Single and double replacements in a nanobody against a Micrococcaceae copper oxidase

Target, copper oxidase from Micrococcaceae (possibly a single domain): MAWWWETEHAGFRLGFTSRAQGNLALHVGEGNDAAANRARLAARLGLATGQLRFLNQVHSAEVVDASEADPVTVHTGDAWISPDGSHPLAIMVADCLPVLLTAQRADGTPLTAAAHAGRPGLIAGILENTVAQLRRYSAVEITAWIGPGACGDCYEVPQKMHDELTGDRPALSSTTRWGTPALDLRAQAAVVLQAAGVAVVDVPGCTIEAPQLFSHRRSQRTGEPEGRLAGIITPVG

Starting nanobody, numbered sequentially along the chain: QVQLVETGGGLVQPGGSLRLSCTASGFTSNPYLQTWYRQAPGKQRELVAVIRSSDGSTNYTDSVRGRFTISRDNTKNMVYLQMNSLKPEDTAVYYCNVFSTFSWGQGTQVTVSS

The two are predicted to dock like this:
């Protein structure tokens, strides 16, 4: 089953799922389909059912520390940090940006994170907060992969919202292919991370345009069934 | 590995002009976004200007809009920052960057003083 993209980096498997893995969100569509899809995904990763950690995502700037989080409770927040890199982490999207992070301390010991950066969370600082938490745990070298999401050519917003949000964020300003105001969440995420000293890897893909990916906006426009894909980071072996 | 080299900095009087250049090598494809940042002593690096590869559109932070112009020459893998009407608050080390790079160059110092 083909993922949208996957790699190994620094002892971790990183990836972004596609429609081929099915809907992963329990709150979208039929819940038992998502539970079964999560179980199959965990098994492919060599994990027990439930070991891959998901959040109750609310488009906030809240970061949850997996080392302090009760492993059976579904915590509310929009990013994970694993201070020792030991936790399998997932975040779900369908137009919002999934961002996966690896980091090292000066002695080479690892940290990982995963962030859900939708418009509200990105503006509120979810990525800055995630990087700041890694720095609190003494990360000195951080790399981020920005996965598929709504692109600046497609992510139309009202003119008033565009003007309010882009005045001091020049990378965020965009225009759709049909000439209306748009936001470029990918460009903004990249410049925020780069300004924080993070090395950024672009994993391109527009969820609105690519039929292999879930999109909330395309579902609302066309009536196709909703679903969520995931960004995943987990230790290898 | 992408390598970034910034040149063209120097000492200028207020109201003067400088043109910064950025050479970038090691690309496998055109970068999505090319940028200039600056960092004043004791401050965080801030975004100054962006240019998009897809349509060549540009944007600027408010403090430099109308005074600075970002441009590129794809045949030479060069990005430029034309800085006019320079002010003392523009004093900083200037860095270029590209989307999908792991590193920064050394930057080029711009000093605006009377």
């Amino acid at each position: 089953m083909a993922w949208w993209w996957e790699t190994e980096h620094a002892g971790f498997r990183l990836g972004f799922t596609s429609r081929a893995q099915g809907n992963l969100a329990l709150h979208v569509g039929e819940g038992n389909d998502a539970a079964a899809n999560r179980a199959r995904l965990a098994a492919r990763l060599g994990l027990a059912t439930g070991q891959l950690r998901f959040l109750n995502q609310v488009h906030s700037a809240e970061v949850v520390d997996a080392s302090e989080a009760d492993p059976v409770t579904v915590h509310t927040g929009d990013a994970w940090i694993s201070p020792d890199g030991s936790h399998p982490l997932a975040i779900m999207v369908a137009d919002c940006l999934p961002v996966l992070l690896t980091a090292q301390r000066a002695d080479g010991t690892p940290l990982t994170a995963a962030a859900h950066a939708g418009r509200p969370g990105l503006i509120a600082g979810i990525l800055e907060n995630t990087v700041a938490q890694l720095r609190r745990y003494s990360a000195v070298e951080i790399t981020a992969w920005i996965g598929p999401g709504a692109c600046g050519d497609c992510y139309e917003v009202p003119q008033k919202m565009h003007d309010e949000l882009t005045g001091d964020r020049p990378a965020l300003s965009s225009t759709t292919r049909w000439g209306t105001p748009a936001l470029d969440l990918r460009a903004q995420a990249a410049v925020v991370l780069q300004a924080a000293g993070v090395a950024v890897v672009d994993v391109p893909g527009c969820t609105i345009e690519a039929p292999q990916l879930f999109s909330h906006r395309r579902s609302q426009r066309t009536g196709e069934p909703e679903g969520r894909l995931a960004g995943i980071i987990t230790p290898v072996g | 590995q992408v390598q970034l080299v910034e040149t063209g900095g120097g000492l200028v009087q207020p109201g003067g002009s400088l043109r910064l250049s950025c050479t970038a090598s090691g690309f496998t494809s055109n970068p999505y976004l090319q940028t200039w940042y600056r960092q004043a002593p004791g401050k965080q690096r801030e975004l100054v200007a962006v240019i998009r590869s897809s349509d060549g559109s540009t944007n600027y932070t408010d403090s430099v809009r109308g005074r600075f112009t970002i441009s590129r020459d794809n045949t030479k893998n060069m990005v430029y920052l034309q800085m006019n009407s320079l002010k003392p608050e523009d004093t900083a080390v200037y860095y270029c960057n590209v989307f999908s790079t792991f590193s920064w160059g050394q930057g080029t110092q711009v000093t605006v003083s009377s």

All structures and effects described here were computed by a predictive model, and none was confirmed by experiment.

1. T101A, in CDR3, was predicted to strengthen binding relative to the starting nanobody. Threonine and alanine both only grazed target Q194, A199 and V200, so the contacts did not explain the gain, although a smaller side chain may have fitted more easily. This mutant became the reference, the best design so far, on which the next mutant was built and against which it was judged.

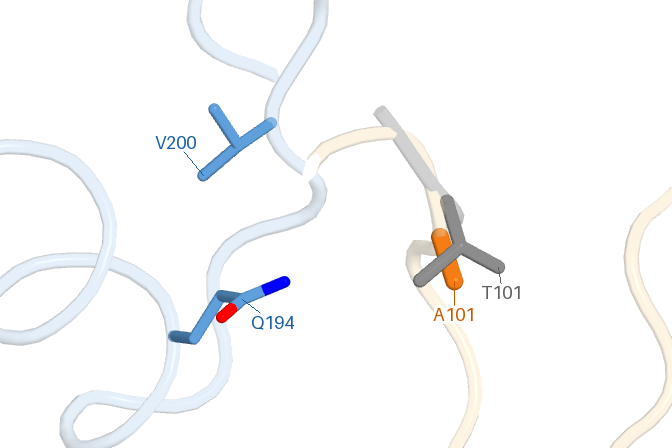
T101A near target Q194 and V200, with the old side chain in gray, the new one in orange and target residues in blue. Only one of the repeated predictions is pictured each time, with dashes for its possible hydrogen bonds; the text follows the consensus of the predictions, so the two can differ.

2. T35V/F102I, in CDR1 and CDR3 respectively, was expected to enhance affinity. Nanobody T35 had no stable target contact, whereas the similarly sized but nonpolar valine brushed target V191. Isoleucine at 102 rested against target A199 as phenylalanine had, so that contact did not require an aromatic ring. The small contact changes did not establish the source of the gain, and both replacements entered the reference.

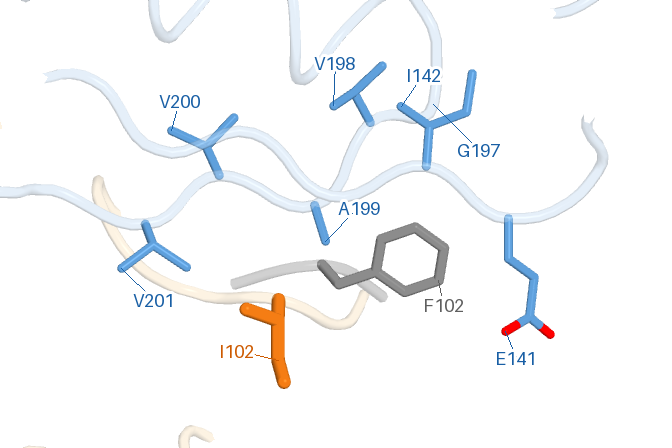
F102I beside target V198, A199 and V200.

3. With S100P in CDR3, predicted binding was improved. The serine's hydrogen bond to the backbone of target D202 gave way to packing of the proline ring against the same residue, and nanobody V50 gained a contact with target P170. Proline restricts backbone motion and may have held the loop in a shape suited to this target strand, outweighing the lost bond. The mutant became the new reference.

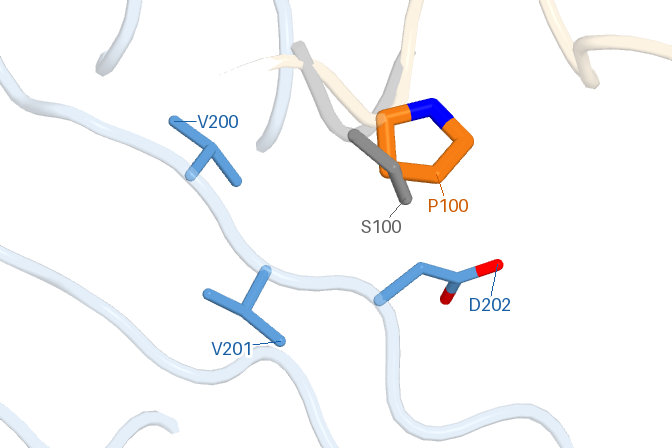
S100P beside target V200, V201 and D202.

4. Y32F/N97V, in CDR1 and CDR3, was predicted to weaken binding greatly. In the reference, nanobody Y32 hydrogen-bonded to target D184 and lay against D184, R186 and A187, while nanobody N97 contacted target Q194. The mutant could not be placed reliably on the target. Removal of the tyrosine hydroxyl or the asparagine amide, each on a residue with a polar partner, may have been responsible. Neither replacement was kept.

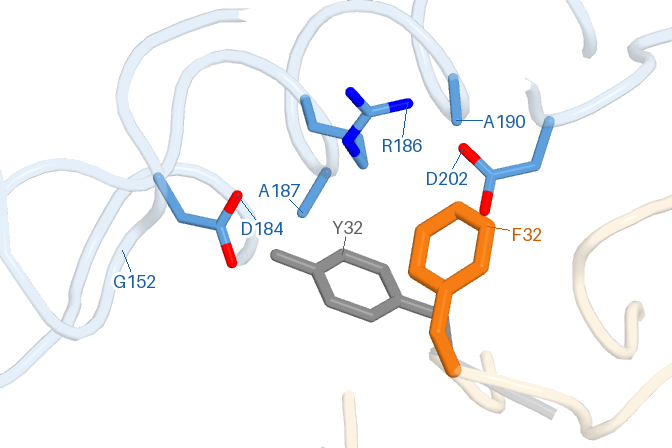
Y32F with target D184, R186 and A187.

5. The modelled interaction became much weaker with Y32S/N97R, at the same two positions. No dependable binding geometry emerged. Serine retained a hydroxyl but was probably too short to reproduce the tyrosine's bond to target D184 or its ring packing, while arginine added bulk and charge where asparagine had met target Q194. The two effects could not be separated, and the reference was retained.

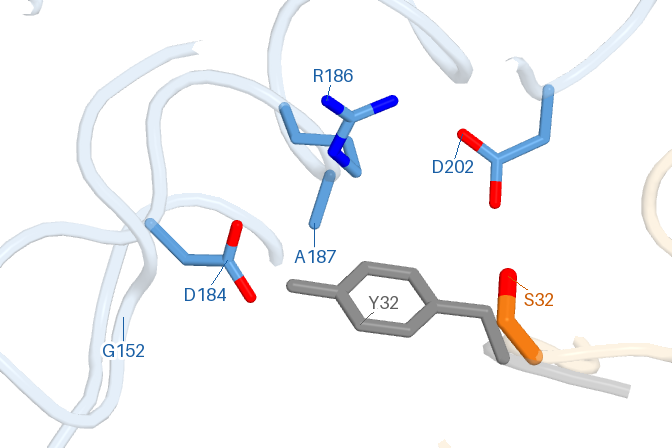
Y32S with target D184, R186 and A187.

6. F99Y, in CDR3, was expected to reduce affinity. Tyrosine preserved the phenylalanine's contacts with target A190, V200 and D202 and added a hydrogen bond to D202. That bond may not have repaid the cost of removing water from a hydroxyl in a partly nonpolar site. F99 stayed in the reference.

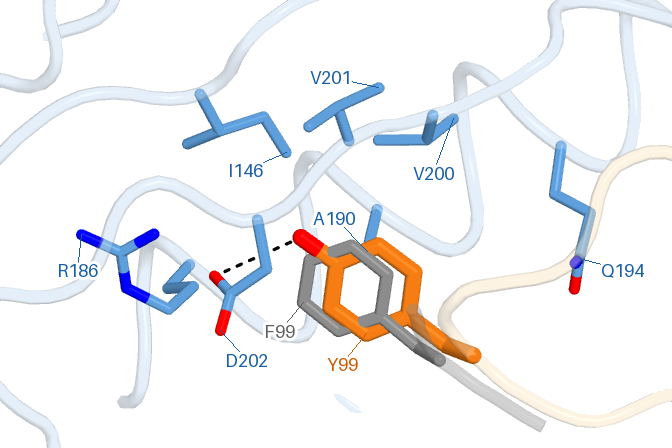
F99Y among target I146, A190, V200 and D202.

7. For Y32P/P100I, in CDR1 and CDR3, predicted binding was sharply reduced. The complex was too uncertain for new contacts to be assigned. Proline at 32 lacked both the hydroxyl that had bonded to target D184 and the aromatic ring, while isoleucine at 100 removed the rigid residue lying against target D202. Either could have contributed, and the pair was discarded.

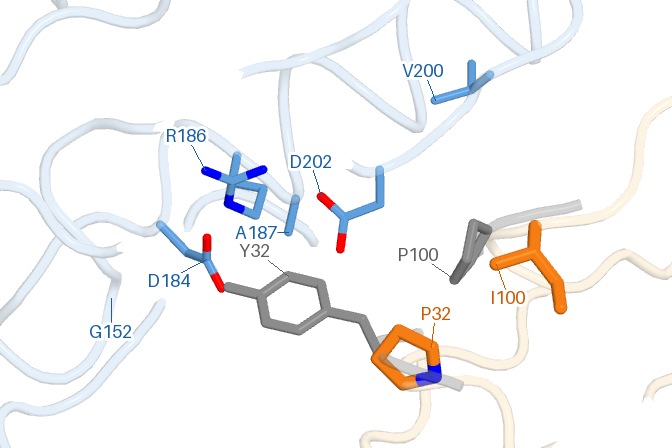
Y32P/P100I with target D184, R186, A187 and D202.

8. V35T/R52K, in CDR1 and CDR2, left predicted binding essentially unchanged. Lysine maintained the arginine's salt bridge to target D184, packed against that residue and hydrogen-bonded to the backbone of target S173. Threonine at 35 only skimmed target V191 and Q194. Elsewhere, nanobody N59 gained a hydrogen bond to the target P170 backbone, while nanobody Y37 and V50 lost packing against target Q194 and A171, respectively. Either positive side chain thus appeared acceptable at 52, but the reference was not replaced.

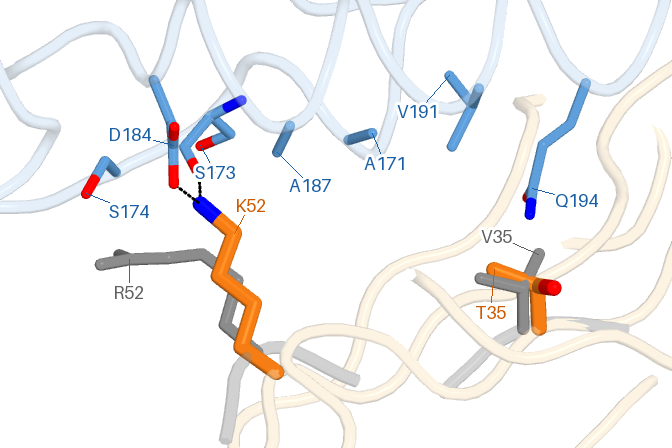
V35T/R52K with target S173, D184, V191 and Q194.

9. R52L, in CDR2, was predicted to weaken binding severely. Leucine could not form the salt bridge to target D184, and the mutant had no well-defined position on the target. Together with the tolerance of lysine, this suggested that a positive charge suited the site far better than a branched hydrophobic group. R52 was retained.

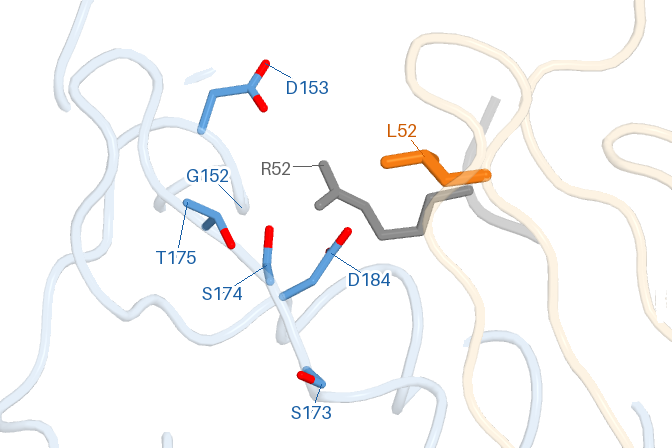
R52L, overlaid on the earlier design's pose, near target D153, S173 and D184.

10. A large reduction in affinity was expected for L33V/I102V, in CDR1 and CDR3. Leucine at 33 had packed against target A187, which the shorter valine scarcely reached, whereas valine at 102 kept the contact with target A199. This pointed to position 33 as the likelier cause, although neither replacement was examined alone. Both were dropped.

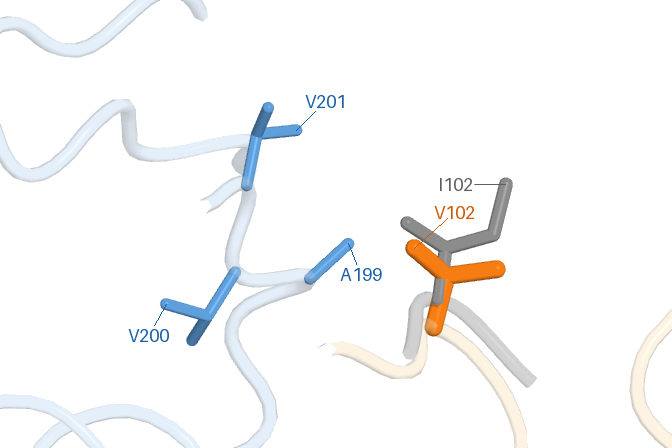
I102V beside target A199, V200 and V201.

11. With P100I alone, in CDR3, the modelled interaction became far weaker. Proline's packing against target D202 was exchanged for a glancing contact with target V200. Nanobody Y37 and V50 lost contacts with target A195 and P170, respectively, while new hydrogen bonds joined nanobody N97 to target Q194 and the backbones of nanobody D62 and target G167. Such scattered changes suggested that proline helped set the seating of the whole nanobody, and it was kept. Because P100I was damaging by itself, the outcome of mutant 7 could not be assigned to Y32P.

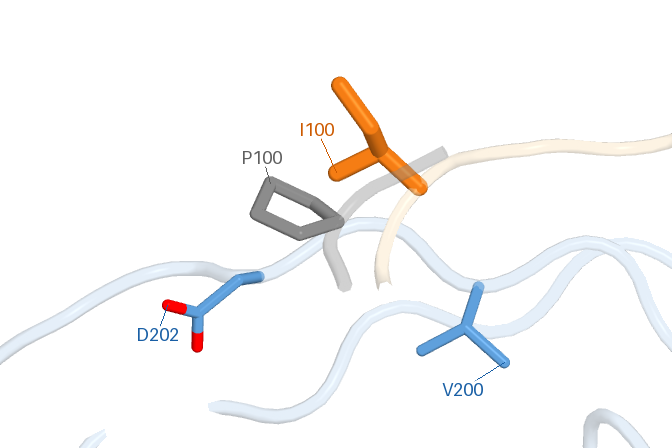
P100I beside target V200 and D202.

12. S54A, in CDR2, was expected to have little effect on affinity. Neither serine nor alanine made a persistent target contact, consistent with a position at the margin of the interface. Framework residue R45 of the nanobody gained a contact with target A195 without evident benefit, and the reference stood.

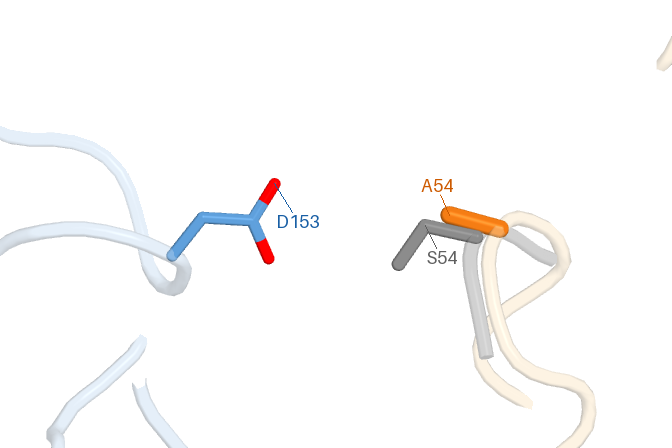
S54A near target D153.

13. Predicted binding was about the same with S54N, at the same CDR2 position. Unlike serine, asparagine formed a hydrogen bond to target D153. A peripheral bond of this kind may do little more than replace bonds to water. The replacement was not carried forward.

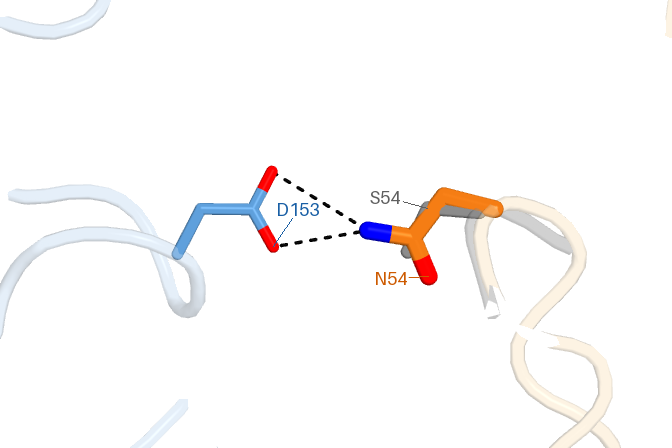
S54N near target D153.

14. R52S/F99I, in CDR2 and CDR3, was predicted to weaken binding. Serine lost the salt bridge to target D184 and found no other lasting partner. Isoleucine kept the contact with target A190 but met the helix residues V191 and Q194 instead of the strand residues V200 and D202. Either change could have accounted for the decline, and neither was adopted. The decline was milder than with R52L, suggesting that leucine had carried a penalty beyond the loss of charge.

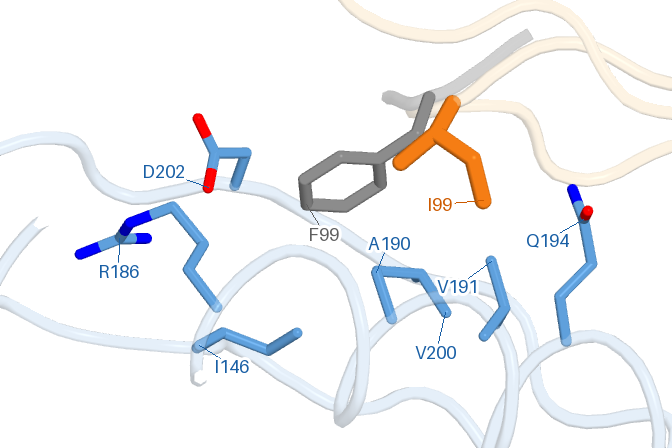
F99I among target A190, V191, Q194, V200 and D202.

15. V35I/A101W, in CDR1 and CDR3, was expected to reduce affinity greatly. Isoleucine brushed target Q194 as well as V191, and tryptophan, like alanine, made only faint contact with target Q194 and V200, so the contacts offered no clear explanation. Extra bulk at 101 may have strained the loop, which would agree with the gain from T101A, but an effect of V35I could not be excluded. The reference was retained.

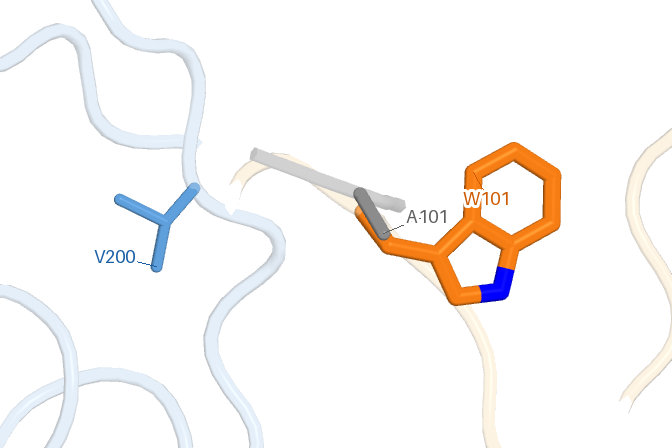
A101W beside target V200.

16. The reversion V35T, in CDR1, left the modelled interaction about as strong as before. Both side chains lightly touched target V191, and the loss of packing by nanobody Y32 against target A187 and nanobody V50 against target A171 had little apparent cost. This suggested that F102I had supplied most of the gain in mutant 2, although that comparison preceded S100P. V35 remained in the reference.

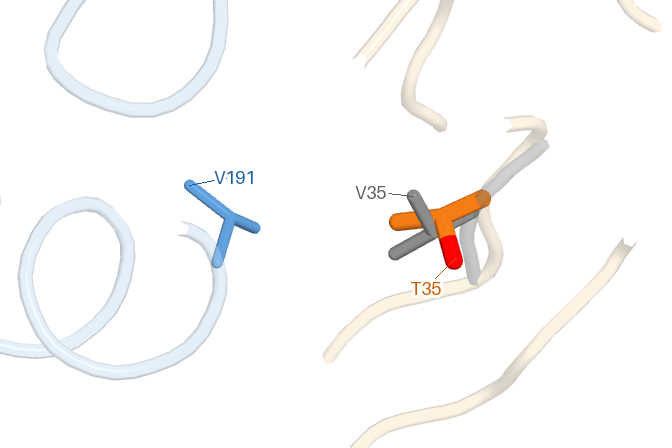
V35T near target V191.

The best design overall was mutant 3, which carried T35V/S100P/T101A/F102I. Its interface was modelled with confidence, and it was predicted to bind far more strongly than the starting nanobody.

Final sequence: QVQLVETGGGLVQPGGSLRLSCTASGFTSNPYLQVWYRQAPGKQRELVAVIRSSDGSTNYTDSVRGRFTISRDNTKNMVYLQMNSLKPEDTAVYYCNVFPAISWGQGTQVTVSS

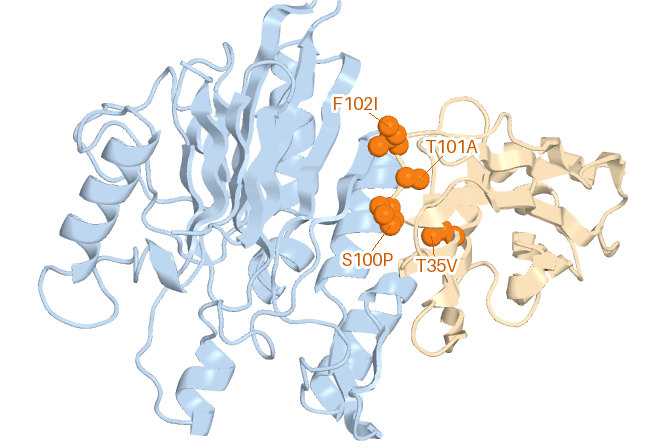
The whole final complex, with the target in pale blue, the nanobody in pale orange and the side chains changed by T35V/S100P/T101A/F102I as orange spheres.

Overall, the predictions favored a largely nonpolar CDR3 along the target strand bearing A199, V200 and D202, with phenylalanine at 99, proline at 100, a small alanine at 101 and isoleucine at 102. Around target D184 and A187, they favored arginine or lysine at nanobody position 52 and, on the evidence of double mutants only, tyrosine at 32 and leucine at 33. Target Q194 was engaged by nanobody Y37, N97, W104 and the V98 backbone. Nanobody L47, V50 and N59 covered target P170, and nanobody D62 and R65 met target G167. Among these supporting residues only N97 was varied, and never alone.

Valine or threonine was tolerated at nanobody position 35, as was serine, alanine or asparagine at 54. The predictions disfavored removing the charge at 52, adding a hydroxyl at 99 and exchanging the proline at 100 for isoleucine. They also disfavored the paired changes that replaced Y32 and N97, shortened 33 and 102, or enlarged 35 and 101. Preserving close packing and the salt bridge to target D184 appeared more useful for predicted affinity than adding hydrogen bonds.